An antibody Fv against the DNA polymerase/3'-5' exonuclease PolX

How does an antibody grip a surface where greasy side chains, charges of both signs and bare backbone lie side by side? That was the problem posed by this site on the DNA polymerase/3'-5' exonuclease PolX from Verrucomicrobiota, a patch of helices joined by short, glycine-containing loops. Every structure and binding outcome here was computed, and none was measured.

Target sequence, possibly one domain of the protein: MMEKNDIASVLDEIATFMELTGENPFKIRAYSAGARILENMTEDLGEVIASGKLADIPGLGEALVDKITTLRRDGVLPFHQKLKASIPAGLLEVMQIPGSARRRSARSGRSSPSRISRN

Starting Fv: VH: QVQLVESGPEMRKPGESLKISCKTSGYSSDDHWIAWVRQLPGKGLQWMGIIDADDGNIRYHPSVQGHVTMSTDSSLTTAYLQWSSLKASDTGIYYCARPDPGIRSGGFLDSWGQGTLVTVSS VL: DIQLTQSPDSLAVSLGERATINCKSSQSLLWRLSQKNYLAWYQHKSGQPPKLLFFWASTRASGVSDRFSGSGSGTDFTLTIDNLQAEDVALYYCQHLSLDYANFGQGTKLEIK

Folding the sequences together gives this model.
């Protein structure tokens, strides 16, 4: 069973992969916002899912709820694995995607477009 | 091809409420983002906001935040734009539009409704 | 906040000649990861909805004549219309997208001289 903060890291990684592929910026934001919702949640995620209340949280629509539930249950999401496989391996290594092992290389340049986004 | 059909012209007085609609057809994808764009008299195009018809995620332009509300119905085939209290300065043409999920335009708007004329006058 | 400034506000060009419309952004529209400029061009004719001409600055939308071209990167973008036809009379707008919202430029009115 995947922990809440690890699920949030996967959602952030999906948002990064969507940025790399030129996805709709509002869709990219939805995944990043979903990650923040999970990180800030004080309730037990397992209990919220079991009660069917995860979809009641503003900012979490049906598609995100299904993905969070799958990650919690299975520890892996086929959509995420497929998207990751479409990204060149050398680019993944340079970007230091969340969940990577080497913290000392985390300062090797951000790939987020900070100059065109106010966020 | 996805088609967007907007509700007909509306006439209102300042302070009245209004809800206009954008019905979509020809859906074959689970990415249903609907934007609203307006043109006020003597002005250019103004992007008002966007809603994910599937997930209900919404972004408003700061210039209309708090003045309008975007929503969708439970069938996810209709998007709405509504005012609780219209102003005379709301007079204009209101378009709904969406990115075509098949061409992956990066969120730019390639399908447009015909526009709804909203007239607000005493 | 990203501002788009078009130039000129209006222009008149003879049939068969070239029209050039510029769009300048207050911030770079180039997303480093994708190497895409999140800028589009639209044509808006009286009595019709807007029509997408280009996205990612230079990618032609379906059904757009090859007389039109989009170019530029970063902060400076250009729409060019070669061999101007009467049907090209319209308002033209650039638009950016960001994570938060979008803005259009103020528009450029194109007329036949």
């Amino acid at each position: 069973m995947m922990e809440k903060n690890d699920i949030a890291s996967v959602l952030d990684e999906i948002a990064t992969f969507m940025e790399l592929t030129g996805e709709n910026p509002f869709k990219i934001r939805a995944y990043s916002a979903g990650a923040r919702i999970l990180e800030n949640m004080t309730e037990d995620l397992g209990e919220v899912i079991a009660s069917g209340k995860l979809a009641d949280i503003p900012g979490l629509g049906e598609a995100l709820v299904d993905k969070i539930t799958t990650l919690r249950r299975d520890g892996v999401l086929p959509f995420h694995q497929k998207l990751k496989a479409s990204i060149p391996a050398g680019l993944l290594e340079v970007m230091q995607i969340p969940g990577s092992a080497r913290r000392r290389s985390a300062r090797s340049g951000r790939s987020s477009p900070s100059r065109i986004s106010r966020n | 091809q996805v088609q967007l059909v907007e509700s007909g012209p509306e006439m209102r007085k300042p302070g009245e409420s209004l809800k206009i609609s954008c019905k979509t057809s020809g859906y074959s994808s689970d990415d249903h983002w609907i934007a609203w764009v307006r043109q006020l008299p003597g002005k250019g195009l103004q992007w008002m906001g966007i809603i994910d018809a599937d997930d209900g995620n919404i972004r408003y332009h700061p210039s209309v935040q708090g003045h309008v509300t975007m929503s969708t119905d439970s069938s996810l085939t209709t998007a709405y734009l509504q005012w609780s209290s219209l102003k005379a300065s709301d007079t204009g043409i209101y378009y709904c539009a969406r990115p075509d999920p098949g061409i992956r335009s990066g969120g730019f708007l390639d399908s447009w409704g015909q526009g709804t004329l909203v007239t607000v006058s005493s | 906040d990203i501002q788009l400034t078009q130039s000129p506000d209006s222009l008149a060009v003879s049939l068969g000649e070239r029209a050039t419309i510029n769009c300048k952004s207050s911030q770079s529209l180039l997303w480093r990861l994708s190497q895409k400029n999140y800028l589009a061009w639209y044509q808006h004719k009286s009595g019709q909805p807007p029509k997408l001409l280009f996205f990612w600055a230079s990618t032609r939308a379906s059904g757009v004549s090859d007389r039109f071209s989009g170019s530029g990167s970063g902060t400076d973008f250009t729409l060019t219309i070669d061999n101007l036809q009467a049907e090209d009379v319209a308002l033209y707008y650039c638009q950016h997208l960001s994570l938060d919202y979008a803005n259009f430029g103020q528009g450029t009115k194109l007329e036949i001289k």

Numbering runs sequentially along each chain rather than following an antibody scheme. Binder residues carry a VH or VL label, and unlabelled residues belong to the target.

In the starting model, target Phe26 lay among VH Trp33, Trp47, Ile50 and Arg59, while VL loops covered neighbouring Pro25. VH Asp31 paired with Lys27, and VL Asp100 with Arg29. A script chose the swaps, and each mutant was built on and compared with the incumbent, the best design so far.

1. Think of VH R104V with VL L99Q as a predicted upgrade to binding. In CDR-H3, VH Arg104 had formed a salt bridge with Glu23, whereas valine found no steady partner. In CDR-L3, VL Gln99 kept the leucine's contact with Pro25 and traded Ile28 for Arg29. The pose shifted: VL Leu97 left Phe26, and VH Gly106 gained a backbone-to-backbone hydrogen bond with Gly22. That bond may have helped, though neither swap could be credited alone. This mutant became the incumbent.

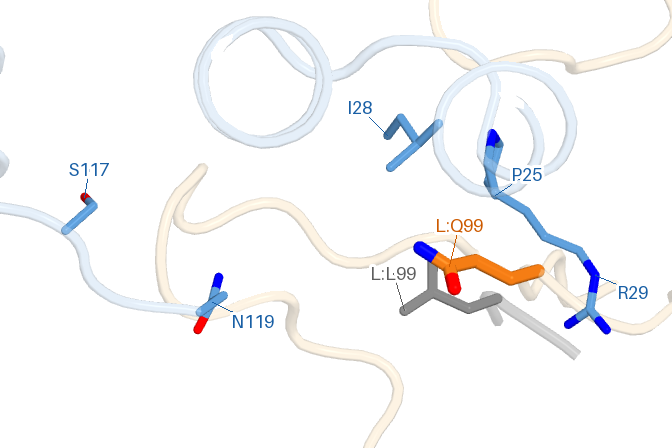
VL L99Q near Pro25, Ile28 and Arg29, with the old side chain gray, the new one orange and target residues blue. The close-ups each come from a single predicted structure, whose polar contacts are dashed; only those that persist from model to model count as bonds in the text.

2. Where VL L33R, L97Q and S98N were made together, predicted affinity climbed. In CDR-L1, VL Arg33 still lay against Glu19 and Leu20, as leucine had, but added a salt bridge to Glu19 and a hydrogen bond to Thr16. A long chain with a charged tip plausibly suited this partly greasy, partly acidic helix. VL Gln97 reached Phe26 as well as Pro25, while VL position 98 remained peripheral. Elsewhere, VL Trp56 gained a hydrogen bond to the Gly22 backbone and VH Val104 met Glu23, though VL Trp31 lost Ile28. All three swaps were carried forward.

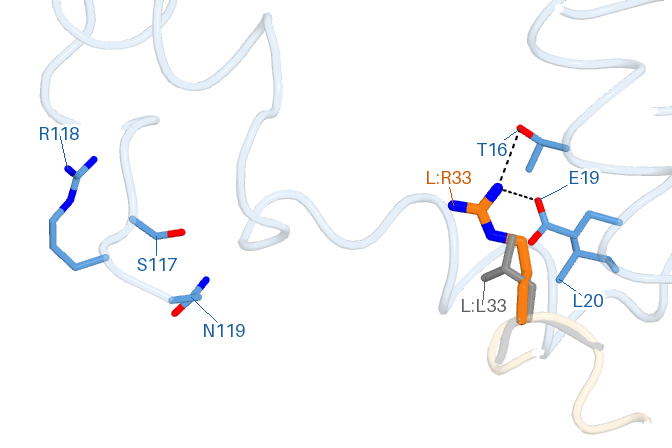
VL L33R beside target Thr16, Glu19 and Leu20.

3. Next to the incumbent, the VL S34Q and N98R mutant was predicted to bind far worse. VL Ser34 had rested against Leu20, and VL Asn98 had only grazed Pro25 and Phe26. Both replacements were larger, so crowding was possible, but the mutant could not be placed reliably enough to tell. The incumbent stayed.

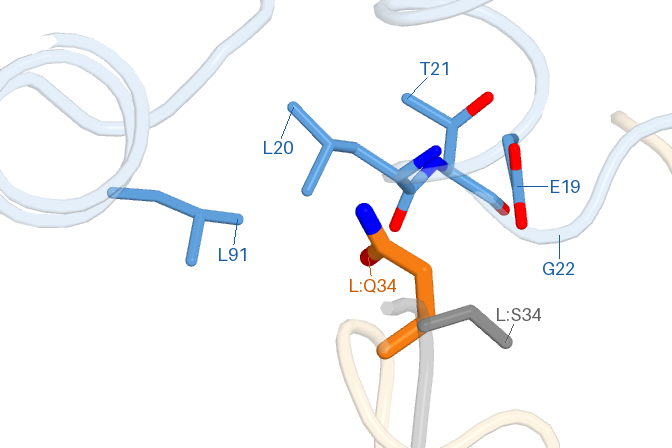
VL S34Q overlaid near target Glu19, Leu20, Thr21 and Gly22.

4. Mutant VH I50L, modelled against the target, showed a loss in affinity. Both isomers touched Phe26 from CDR-H2. However, nearby VH Asp55 moved from Gly61 toward Ala30 and lost its hydrogen bonds to the Glu62 and Ala63 backbone, while VL Gln99 gained one to Arg29. Moving a side-chain branch apparently disturbed the neighbouring fit, and isoleucine was retained.

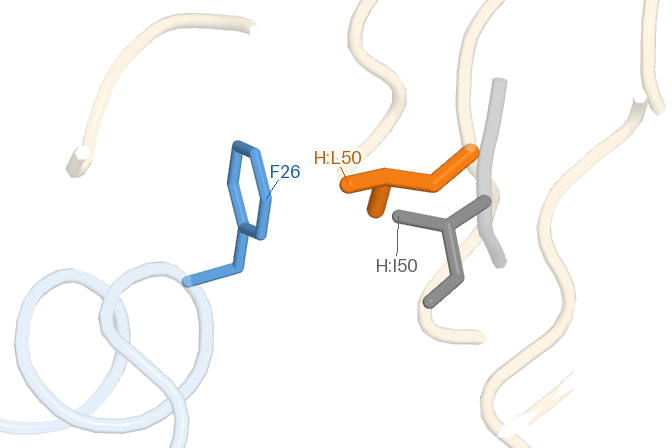
VH I50L beside target Phe26.

5. Put simply, VH V104Y and G106L with VL D100S made the binder stick far less tightly in the prediction. The swaps replaced the valine against Glu23, the glycine bonded to Gly22 and the aspartate paired with Arg29. Added bulk in CDR-H3 or the missing charge could have been responsible, but no trustworthy pose emerged to separate them. None was kept.

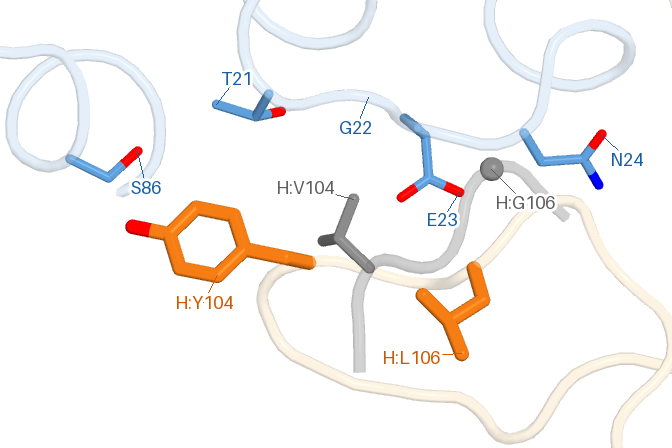
VH V104Y and G106L near target Thr21, Gly22, Glu23 and Asn24.

6. If I had to sum up the predicted effect of VH D54S in a word, it would be neutral. The CDR-H2 aspartate had only skimmed Gly61, Glu62 and Ala63. Serine made a backbone-to-backbone hydrogen bond with Ala63, which brought no clear benefit, so the incumbent stood.

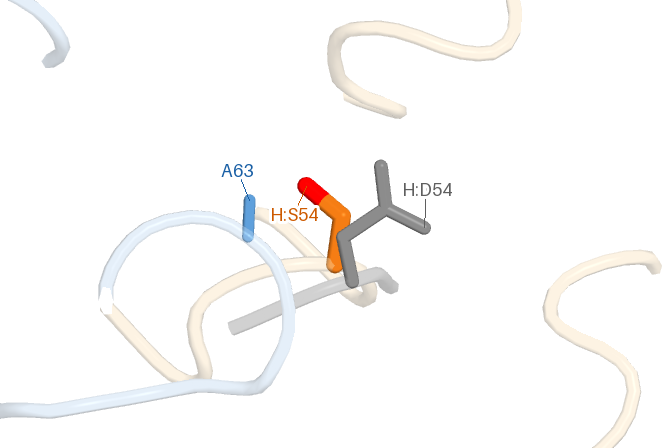
VH D54S beside target Ala63.

7. Think of VH D54S with VL S34T and N98T as a large predicted downgrade. VL Thr34 still touched Leu20, and the other two positions remained marginal. Yet the pose shifted, VL Tyr38 and Trp56 lost their hydrogen bonds to the Gly22 backbone, and VH Val104 left Glu23. Since VH D54S alone had been neutral, suspicion fell on the threonines or the combination. The mutant was dropped.

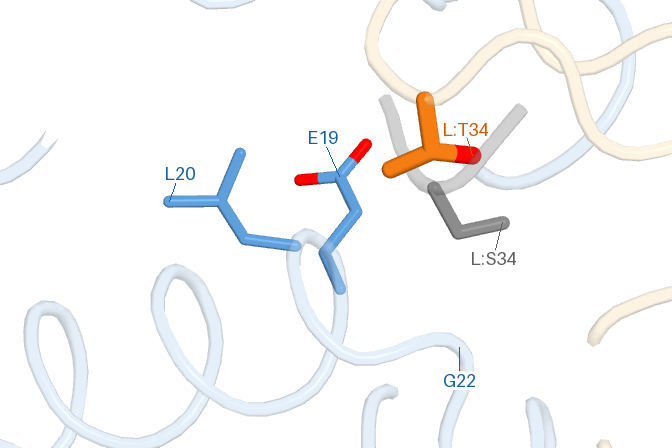
VL S34T near target Glu19, Leu20 and Gly22.

8. Where VL R33L and Q99M were combined, predicted affinity was about preserved. VL Leu33 kept Glu19 and Leu20 but gave up the salt bridge and the bond to Thr16. VL Met99 added Ile28 to the glutamine's contacts, and in a shifted pose VH Val104 reached Gly22. Extra nonpolar contact may have offset the lost polar bonds, or those bonds may have been worth little. The incumbent remained.

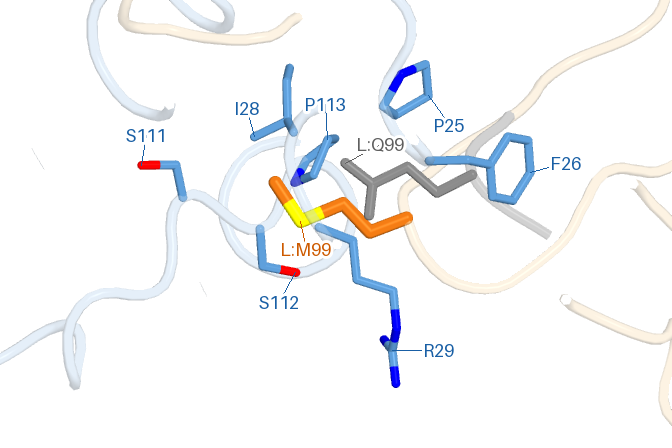
VL Q99M near target Pro25, Phe26, Ile28 and Arg29.

9. Against the incumbent, VH G106S with VL S34A and Q97V was predicted to bind far worse. The original residues had met Gly22, Leu20 and the Pro25–Phe26 pair, respectively. With no dependable pose, the new contacts were unknown. Both mutants that replaced VH Gly106 had now fared badly, suggesting a need for glycine's small size or flexibility, though each carried other swaps. This one was also discarded.

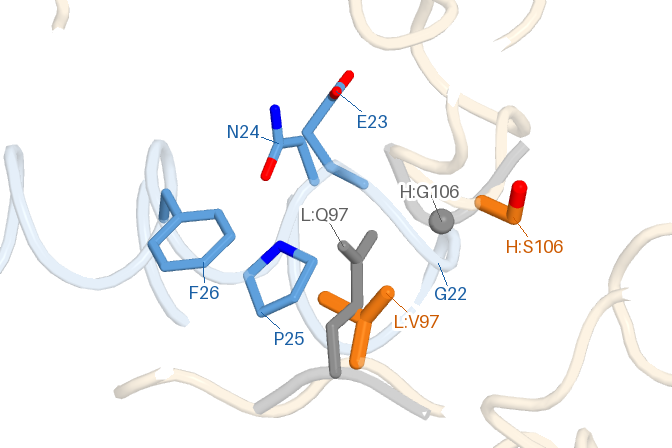
VH G106S and VL Q97V near the target stretch from Gly22 to Phe26.

10. The mutant with VH V104S, VL R33K and VL Q99L showed a loss in computed affinity. VH Ser104 exchanged contact with Glu23 for a hydrogen bond to the Thr21 backbone, and VL Leu99 traded Arg29 for Ile28. VL Lys33 kept the Glu19 salt bridge but lost Thr16 and sat near the like charge of target Arg102. VH Asp54 likewise approached Glu62, and VL Lys36 and Tyr38 lost interactions with Gly22. Repulsion and a looser hold on that loop were both plausible causes. The incumbent held.

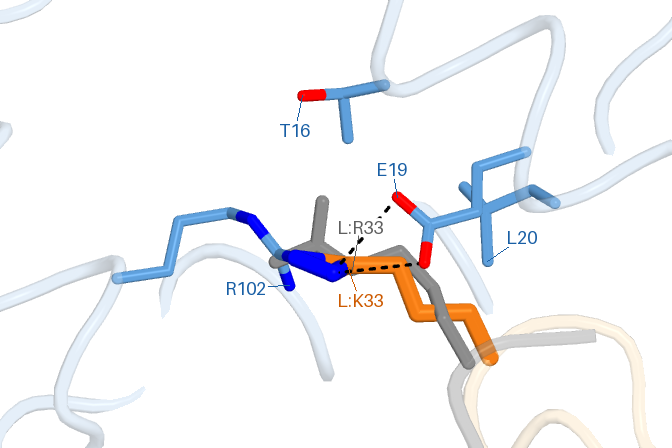
VL R33K with target Thr16, Glu19, Leu20 and Arg102.

11. Put simply, VL Y38F made the binder stick less tightly in the model. The CDR-L1 ring still lay against Gly22 and Pro25, but without its hydroxyl it lost the hydrogen bonds to the Gly22 and Glu23 backbone. VH Asp55 also lost a bond to the Leu64 backbone. This single swap was the clearest sign that the Gly22 loop needed a polar partner, and tyrosine stayed.

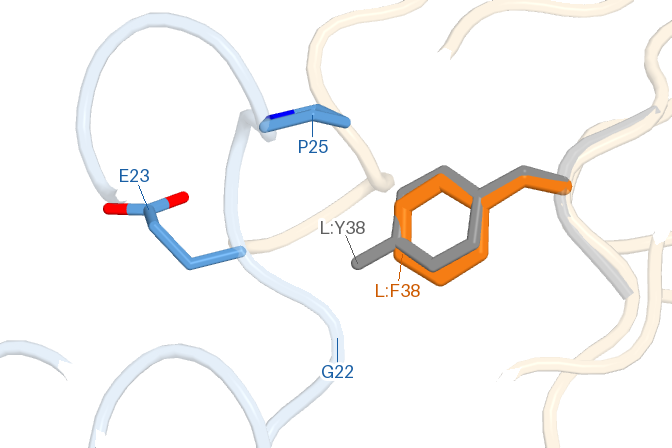
VL Y38F overlaid beside target Gly22, Glu23 and Pro25.

12. Summed up briefly, the prediction for VH V104S with G107N was much worse. VH Asn107 hydrogen-bonded to Asn24, which glycine had scarcely reached, but VH Ser104 had no lasting contact. VH Gly106 and VL Trp56 lost their bonds to Gly22, and VL Gln97 left Phe26. The new bond apparently could not pay for those losses, and neither swap survived.

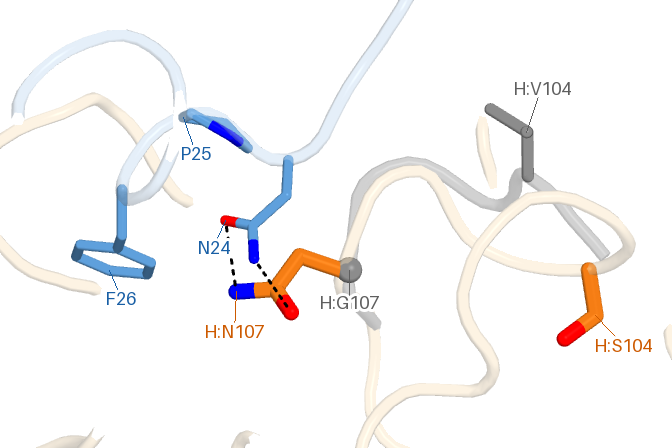
VH V104S and G107N overlaid near target Asn24, Pro25 and Phe26.

13. Think of VH R59H with VL S34L and Y38D as a steep drop in predicted binding. VH His59 kept Phe26 and Arg29 while removing a like-charge pairing with the latter, and VL Leu34 touched Gly22 as well as Leu20. VL Asp38, however, held none of the tyrosine's contacts. The pose shifted, pulling VL Lys36 off Gly22 and VH Val104 off Glu23. Given mutant 11, losing tyrosine was a likely contributor. The incumbent was unchanged.

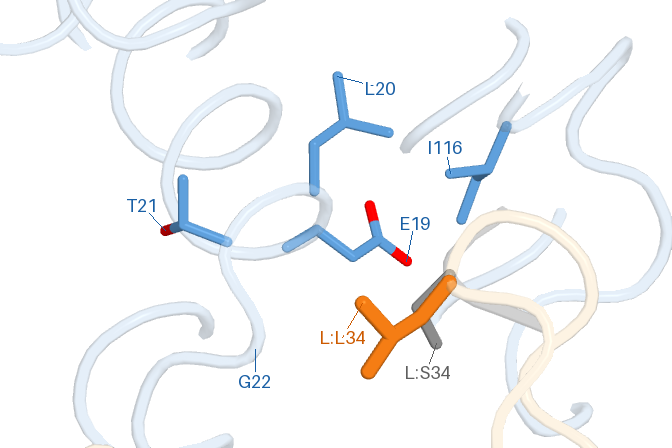
VL S34L overlaid near target Glu19, Leu20, Thr21 and Gly22.

14. Where VH D55L was made, predicted affinity rose. The aspartate had hydrogen-bonded to the backbone of Glu62, Ala63 and Leu64. Leucine instead nestled against Ala30, Tyr31 and Leu64 and made a backbone-to-backbone bond with Gly61, while VH Asp54 took up bonding to Ala63. The swap seemed to exploit a hydrophobic patch while leaving the target's backbone with partners. It became the incumbent.

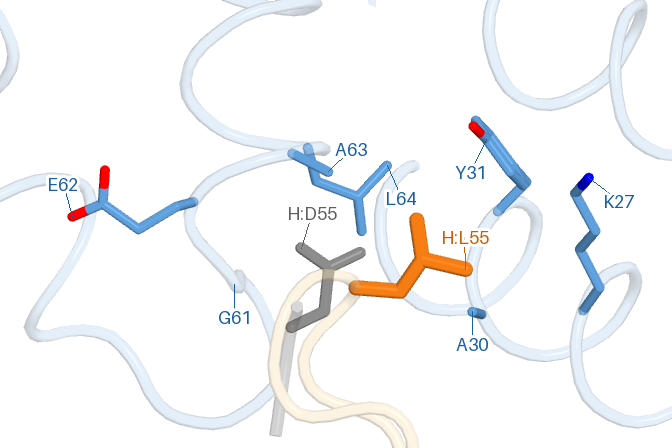
VH D55L among target Ala30, Tyr31, Gly61, Ala63 and Leu64.

Mutant 14 was the best design overall, carrying VH D55L and R104V with VL L33R, L97Q, S98N and L99Q. Its interface was modelled with confidence, and it was predicted to bind far better than the start.

Final Fv: VH: QVQLVESGPEMRKPGESLKISCKTSGYSSDDHWIAWVRQLPGKGLQWMGIIDADLGNIRYHPSVQGHVTMSTDSSLTTAYLQWSSLKASDTGIYYCARPDPGIVSGGFLDSWGQGTLVTVSS VL: DIQLTQSPDSLAVSLGERATINCKSSQSLLWRRSQKNYLAWYQHKSGQPPKLLFFWASTRASGVSDRFSGSGSGTDFTLTIDNLQAEDVALYYCQHQNQDYANFGQGTKLEIK

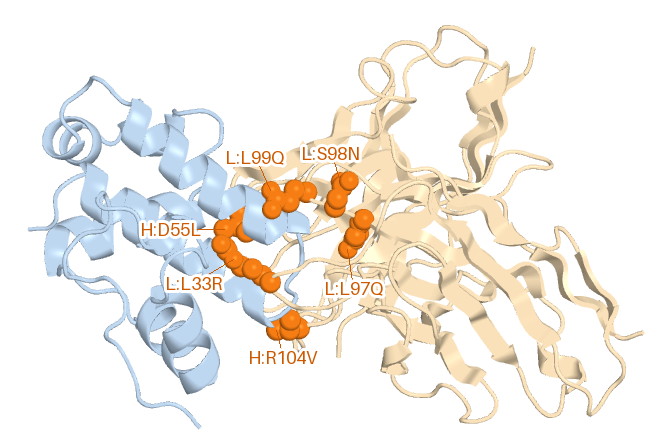
The final complex, with the target pale blue, the binder pale orange and side chains that differ from the start shown as orange spheres.

The predictions favored a binder that combined nonpolar contact with hydrogen bonds to the target's loop backbone. The best-supported choices, each tested alone, were leucine at VH 55 against Ala30, Tyr31 and Leu64, isoleucine at VH 50 within the tryptophan-lined seat for Phe26, and tyrosine at VL 38 with its hydroxyl on the Gly22–Glu23 backbone. VH Gly106 and VL Trp56 completed the hold on Gly22.

Evidence from combined swaps favored valine at VH 104, glycines at VH 106 and 107, serine at VL 34 and glutamine at VL 97. VL 33 and 99 accepted either arginine with glutamine or leucine with methionine. VH Asp31 and VL Asp100 supplied acidic partners for Lys27 and Arg29, though neither was tested alone. Above all, the predictions argued against loosening the Gly22 loop to gain a contact elsewhere: every mutant seen to lose a hydrogen bond there fared worse.